Editing an antibody against an MqsA family antitoxin

A lone tryptophan sits on a strand beside two glutamates in the target, a bacterial type II toxin-antitoxin system MqsA family antitoxin. The binder is an antibody Fv. All structures and binding effects here come from computation, not experiment.

Target: MTCGICGETTTDGHVTVTLERGRTVAVFRGVPAQVCPQCGEEWVDGEDAKRLDAALAKLVEAGVQVDVRDYAAAA

Starting design: VH: EVQLVESGGGLVKPGGSLKLSCAASGFTFSDSAMSWVRQSPEKRLEWVATITSKKGLTYYPDSVKGRFTISRDNAKNTLYLQMSSLRSDDTAIYYCTRLFTQLRYYEYWGQGTILTVSS VL: DIVVTQSPKFMSTSAGDRVSITCKARQDIEDDLNWYQQKPGQSPKLLIYRASNRHTGVPDRFTGSGSGTDFTLTISSVQSEDVADYFCQQLYAPPATFGAGTKLELK

Backbone model:
Amino acid sequence: MTCGICGETTTDGHVTVTLERGRTVAVFRGVPAQVCPQCGEEWVDGEDAKRLDAALAKLVEAGVQVDVRDYAAAA
Amino acid sequence: EVQLVESGGGLVKPGGSLKLSCAASGFTFSDSAMSWVRQSPEKRLEWVATITSKKGLTYYPDSVKGRFTISRDNAKNTLYLQMSSLRSDDTAIYYCTRLFTQLRYYEYWGQGTILTVSS
Amino acid sequence: DIVVTQSPKFMSTSAGDRVSITCKARQDIEDDLNWYQQKPGQSPKLLIYRASNRHTGVPDRFTGSGSGTDFTLTISSVQSEDVADYFCQQLYAPPATFGAGTKLELK
């Protein structure tokens, strides 16, 4: 994959993603990502982005203030 | 609440210099890649600078490379854009934005500060 | 640079109508296309990311679709608060580039 900032080829990795919406903070560990070896920025693909956004929306609706979990991708 | 507040815009003559500031609050500024995006009087949006959260590396399009310098002060939660050799086509509203690299979009936008370059 | 081209440039419609705005990339950008809304006097606001994902708080009448080179933003029933400029934007490869915009007005 090409890094959207610097144009270098990315490598496979796993990252922690922190999302905030209103008063809710959700931390997802172990999210698959493309990591830029040049600038260090991290890029999550669209399917994982959809899952993270859906999980955040449920936490917001439930009134959760802080949640930390391991990311679970579809099998 | 997330806020991005730009300042330092004004009227300058061609060839002049100006420094913009952006005060950030409500998110972890030091963990965020930050960008400047400008909007011309014709409403066209153009990316003009990015500074990474990791390593503090800076990137620019050819239209401003060598004339603009993005920088940050993480202790003050402040983003800067130093502009020199200004041209009339640099006239625009300058927005401070957070580039959420993990999800690949410009997440937070300030209200903008206006730069006018006119003789 | 990856040019993205929006059409139409202007759209005048009635409340309740279904409208579509298209964005075409010069090359395959997978799903790396975002849509922003800019209401009069305001800064841009993210609507859709990665072609089809509604950002938080975006009404479900906004739908993004497409992949590769051809992308569409659809508003299924236009409301008065949807009067705005709309921009597509790619982040597949630097530099990030935006479409020229589509102005949506009500009759």

H: and L: mark the binder's heavy and light chains, each numbered sequentially; unprefixed residues belong to the target. Each trial edits the current lead, initially the starting design, and is compared with it.

1. Problem: Are H:T50S, H:L57M and H:Y59R, in CDR-H2, predicted to improve binding? Solution: No, predicted binding stays roughly level, so the current lead stands. H:M57 adds Q38 to its C39 contact, but the smaller H:S50 only grazes I5, and H:R59 keeps I5 and C6 while losing C39. These shifts may cancel.

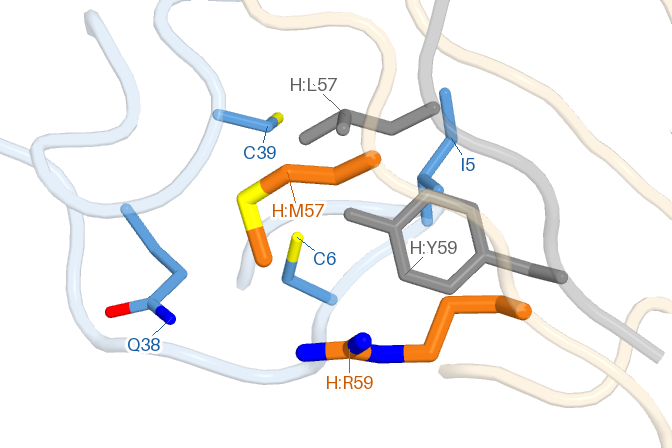
H:Y59R and H:L57M near I5, C6, Q38 and C39, with old side chains gray, new ones orange and target residues blue. Dashes in these pictures mark polar contacts in a single prediction; the discussion ignores those that don't recur across predictions.

2. Problem: True or false: H:Y59R, H:L103I, L:D31I and L:Y92R weaken predicted binding. Solution: False; it barely shifts, and none is kept. H:R59 again loses C39. In CDR-H3, H:I103 meets A49 as leucine does. L:I31 settles against G46, which aspartate only brushes, while L:92 remains marginal to T2 and G4.

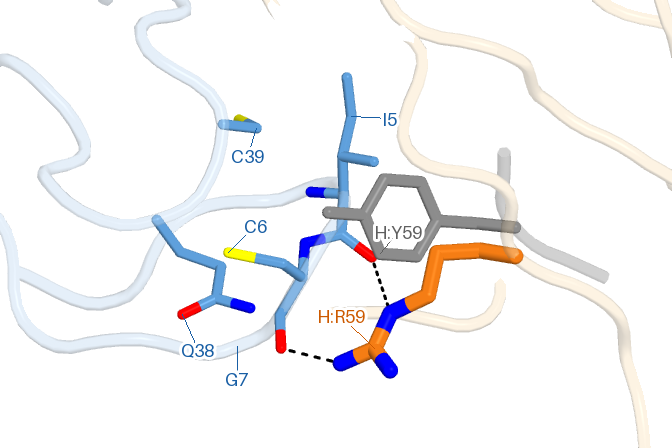
H:Y59R beside I5, C6 and C39.

3. Problem: Are H:S53R and L:D31Y together predicted to be beneficial, detrimental or neutral? Solution: Neutral, and neither is kept. H:R53 retains the backbone hydrogen bond to E41 and replaces serine's side-chain bond with salt bridges to E41 and E42. L:Y31 loses a faint G46 contact. Exposed salt bridges may barely repay the cost of displacing water.

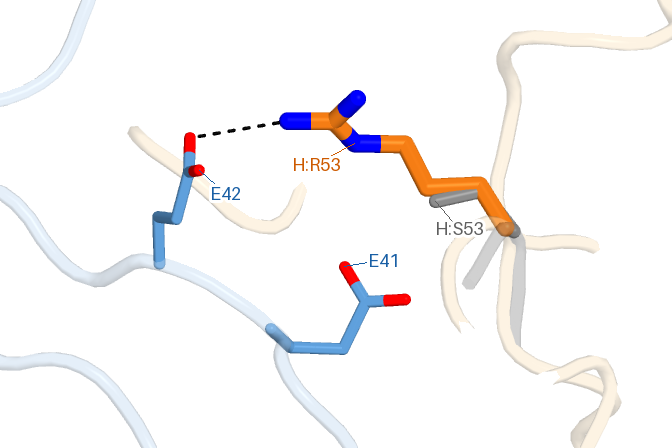
H:S53R beside E41 and E42.

4. Problem: After L:Y49H and L:H55F, does predicted binding go down? Solution: No, it rises, and this becomes the current lead. Framework residue L:49 trades a hydrogen bond to the A49 backbone for one to D53, a helix carboxylate well suited to histidine. In CDR-L2, L:F55 brushes R21, where histidine has no steady contact. Either edit could be responsible.

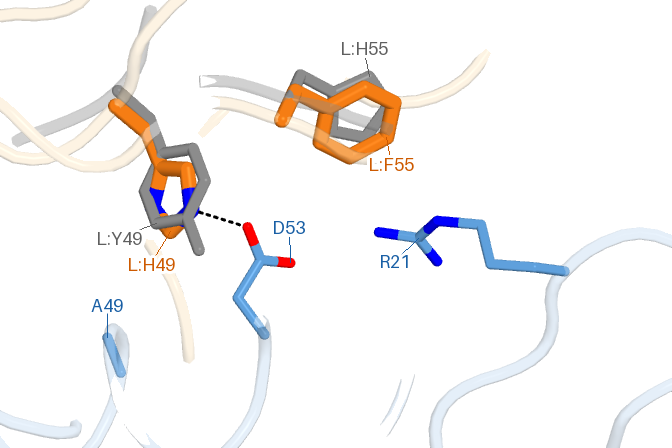
L:Y49H and L:H55F with R21, A49 and D53.

5. Problem: Is predicted binding gained or reduced with H:K55R, H:F100Y, L:D31E and L:L91N? Solution: Reduced, so all are dropped. H:R55 still bonds to the P37 and Q38 backbone but no longer rests against Q38. H:Y100 keeps L19, while L:E31 and L:N91 lose light contacts with G46 and W43, respectively. Indirect losses may matter more: L:H49 releases D53, and L:R50 releases V44 and D45.

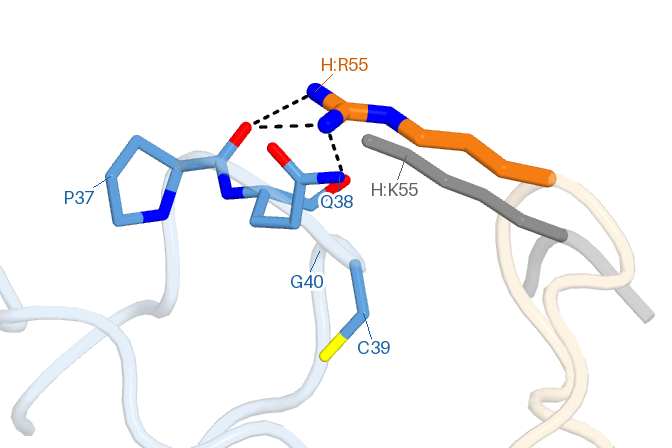
H:K55R beside P37, Q38 and C39.

6. Problem: Do H:Q102T and L:F55H make the modelled binder hold on better? Solution: No, predicted binding worsens, and the current lead stays. H:Q102 in CDR-H3 pairs backbone to backbone with E42 and V44 and also hydrogen-bonds to T16 and E42. Threonine only nestles against V17 and V44, suggesting that the lost polar bonds matter. Restoring L:H55 also removes the R21 contact, and L:H49 again loses D53.

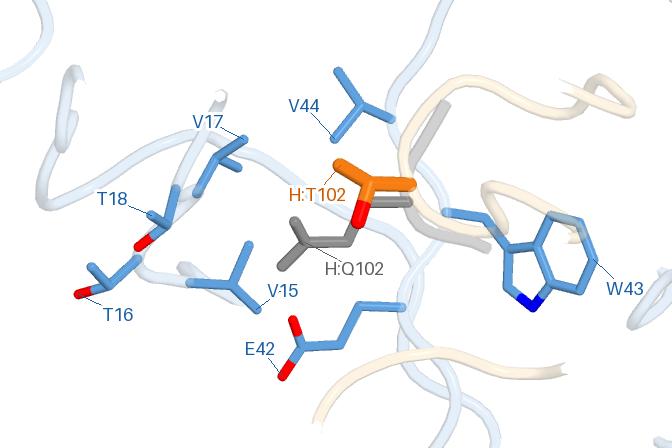
H:Q102T among T16, V17, E42 and V44.

7. Problem: True or false: H:L57S and L:Y92M make a weaker predicted binder. Solution: False, it is predicted to be stronger and becomes the current lead. H:S57 gives up leucine's contact with C39, and L:M92 in CDR-L3 skims T2 and G4 just as tyrosine does. The contacts do not explain the gain.

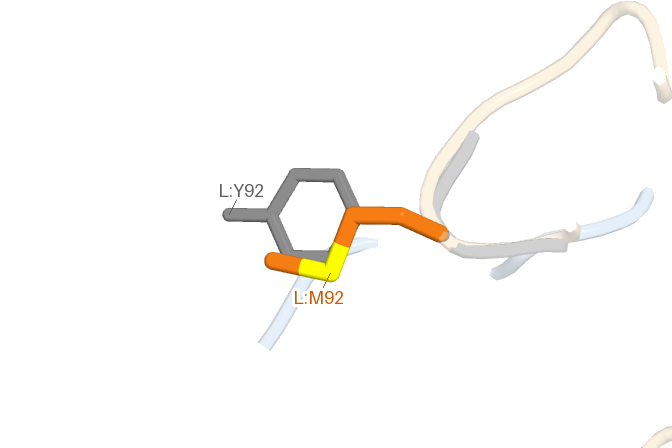
L:Y92M, with no target residue close enough to draw.

8. Problem: Which label fits the predicted effect of H:F100V, L:S52D and L:A93P: beneficial, detrimental or neutral? Solution: Beneficial; all are carried forward. H:V100 largely withdraws from L19, L:D52 loses a slight K50 contact, and L:P93 brushes T2 but no longer G4. H:Q102 loses its T16 bond and its side-chain bond to E42, but H:T28 and H:R98 now hydrogen-bond to E20. A small resettling of the interface may explain the gain.

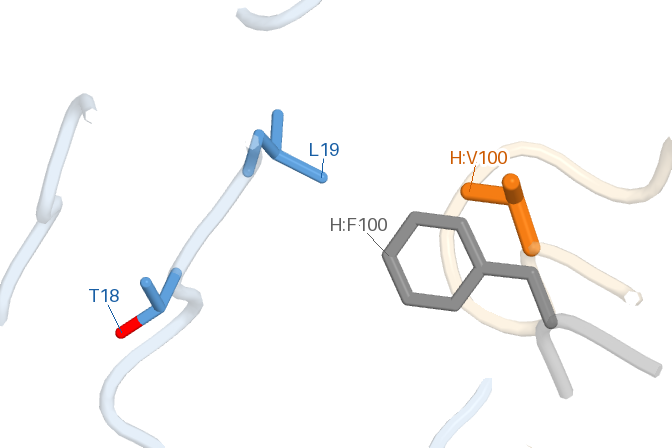
H:F100V beside T18 and L19.

9. Problem: Does predicted binding fall after H:L103A and L:P94T? Solution: Yes, steeply, and both are discarded. In the current lead, H:L103 lies against L19 and A49, and L:P94 in CDR-L3 against G4, I5 and G7. The edited design cannot be placed reliably on the target, so lost hydrophobic packing is only a plausible explanation.

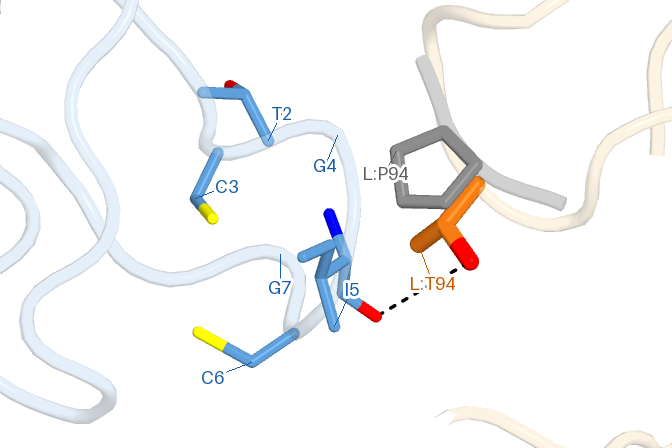
L:P94T by the target loop from T2 to G7.

10. Problem: Do H:D31T, H:E107A, H:Y108N and L:D32N gain or reduce predicted binding? Solution: They bring a large predicted gain and give the new current lead. None of the new residues touches the target steadily, and among the old ones only H:Y108 grazes it, at E20, R21 and G22. H:L103 gains contact with D53. Removing three carboxylates may ease repulsion from this acidic site, though no edit is isolated.

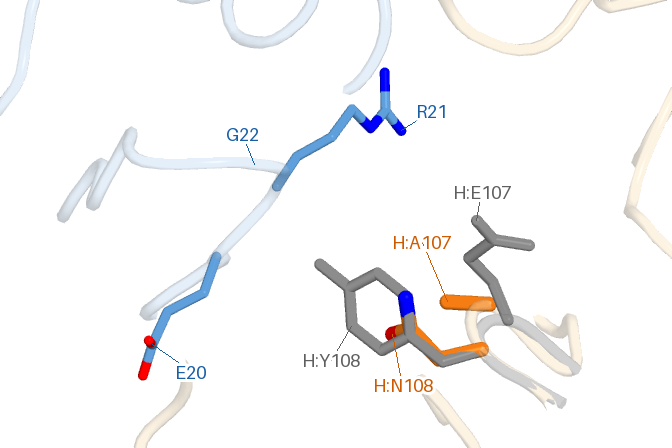
H:Y108N and H:E107A with E20, R21 and G22.

11. Problem: Are H:L103Y, L:T56R, L:L91I and L:M92P expected to strengthen binding? Solution: No, predicted binding is far worse, and none is kept. H:Y103 retains L19 and A49 but loses D53. L:R56 replaces threonine's hydrogen bond to R21 with a nearby like charge. L:I91 shifts from W43 to G4. L:M92, by now lying against M1, C3, G4 and W43, gives way to a proline with only glancing contacts. Repulsion and poorer cover of W43 probably both contribute.

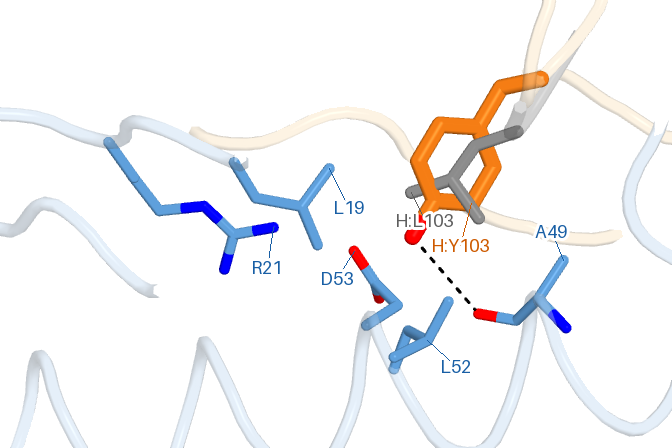
H:L103Y among L19, A49 and D53.

12. Problem: True or false: H:L103I, H:R104P, H:A107V and L:P94M weaken modelled binding. Solution: True, by a wide margin, so the current lead stands. H:P104 loses arginine's packing on W43, hydrogen bond to the V44 backbone and salt bridge with D45. H:I103 keeps only A49, and H:107 remains out of contact. L:M94 gains a backbone bond to G4 but loses G7. Since H:L103I is tolerated in trial 2, albeit in another background, H:R104P is a likelier suspect.

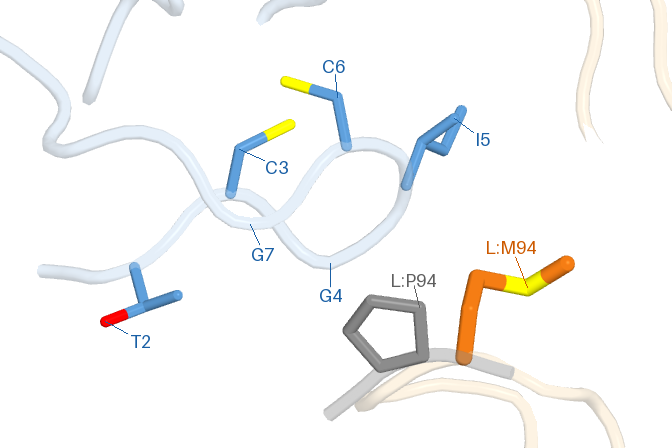
L:P94M beside G4, I5 and G7.

13. Problem: Should L:L91V and L:P94D be labelled beneficial, detrimental or neutral for predicted binding? Solution: Strongly detrimental; both are dropped. The shorter L:V91 no longer reaches W43. L:D94 keeps G4 and I5 but loses G7, and puts a charge against a nonpolar patch. CDR-H3 also loses its contact with I5 and its bonds to the E42 backbone, suggesting that the disturbance spreads.

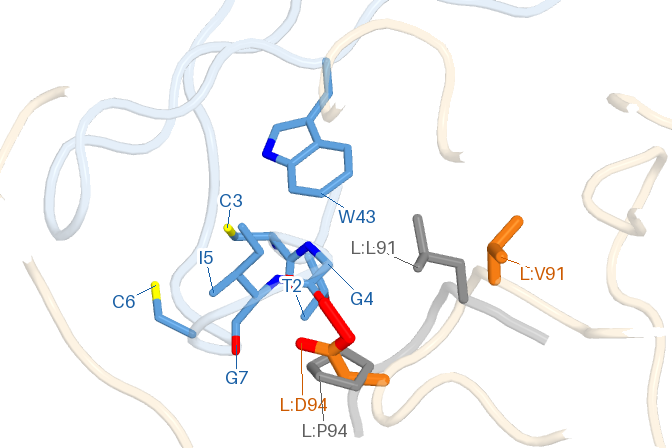
L:P94D and L:L91V with G4, I5, G7 and W43.

14. Problem: Following H:F27R and H:T101Q, does computed binding decline? Solution: Yes, sharply, and neither is kept. In CDR-H1, H:R27 turns a faint E20 contact into a backbone hydrogen bond and also meets V25. H:Q101 retains E41 and W43 but lacks threonine's bond to the E42 backbone. Neighbouring H:Q102 loses its pairing with E42, and H:L103 leaves D53. The longer glutamine may unseat CDR-H3, although H:F27R could share the blame.

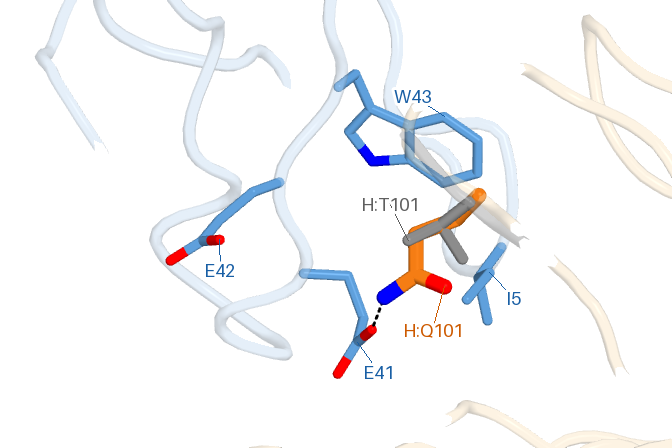
H:T101Q beside E41, E42 and W43.

15. Problem: With H:R104F and L:F55M, is predicted binding gained or reduced? Solution: Greatly reduced, so the current lead remains. H:F104 still lies against W43 but cannot supply arginine's hydrogen bond to V44 or salt bridge with D45. L:M55 only brushes R21, against which phenylalanine now packs. Together with trial 12, this suggests that H:104 needs arginine's polar end as well as its bulk.

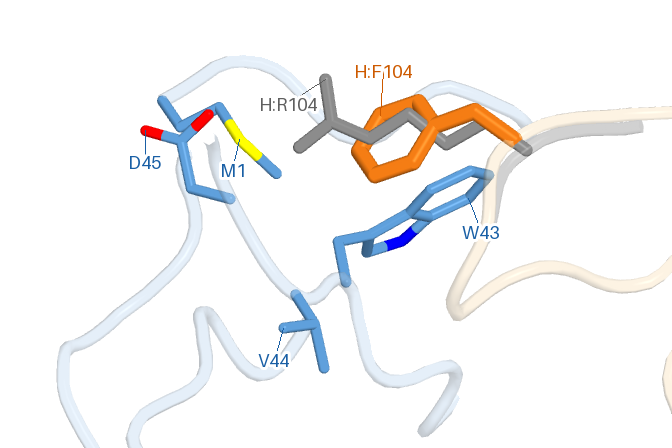
H:R104F beside W43, V44 and D45.

The best design comes from trial 10 and carries the edits of trials 4, 7, 8 and 10. It has a confidently modelled interface and is predicted to bind far better than the start.

Final design: VH: EVQLVESGGGLVKPGGSLKLSCAASGFTFSTSAMSWVRQSPEKRLEWVATITSKKGSTYYPDSVKGRFTISRDNAKNTLYLQMSSLRSDDTAIYYCTRLVTQLRYYANWGQGTILTVSS VL: DIVVTQSPKFMSTSAGDRVSITCKARQDIEDNLNWYQQKPGQSPKLLIHRADNRFTGVPDRFTGSGSGTDFTLTISSVQSEDVADYFCQQLMPPPATFGAGTKLELK

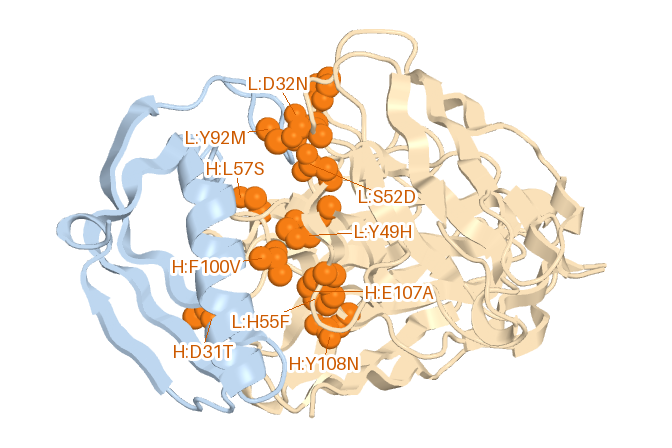
The final complex, with the target pale blue, the binder pale orange and side chains that differ from the start as orange spheres.

The predictions favor a CDR-H3 fitted closely along E41 to D45: a compact hydroxyl at H:101, glutamine at H:102 with its backbone paired to the target, and arginine at H:104 spanning W43, V44 and D45. They favor leucine at H:103 against L19, A49 and D53, nonpolar L:L91 and L:M92 on W43, and proline at L:94 against the loop around I5. At the edges, they favor L:H49 bonding to D53, L:F55 and neutral L:T56 beside R21, and H:T28 and H:R98 bonding to E20.

The predictions also favor less acidic side chains at H:31, H:107 and L:32, whereas extra arginines in CDR-H2 bring no evident gain. They argue against a positive charge facing R21, stripping cover from W43, replacing L:P94 and disturbing H:101 to H:104. Since every trial combines edits, each single-position preference remains an inference.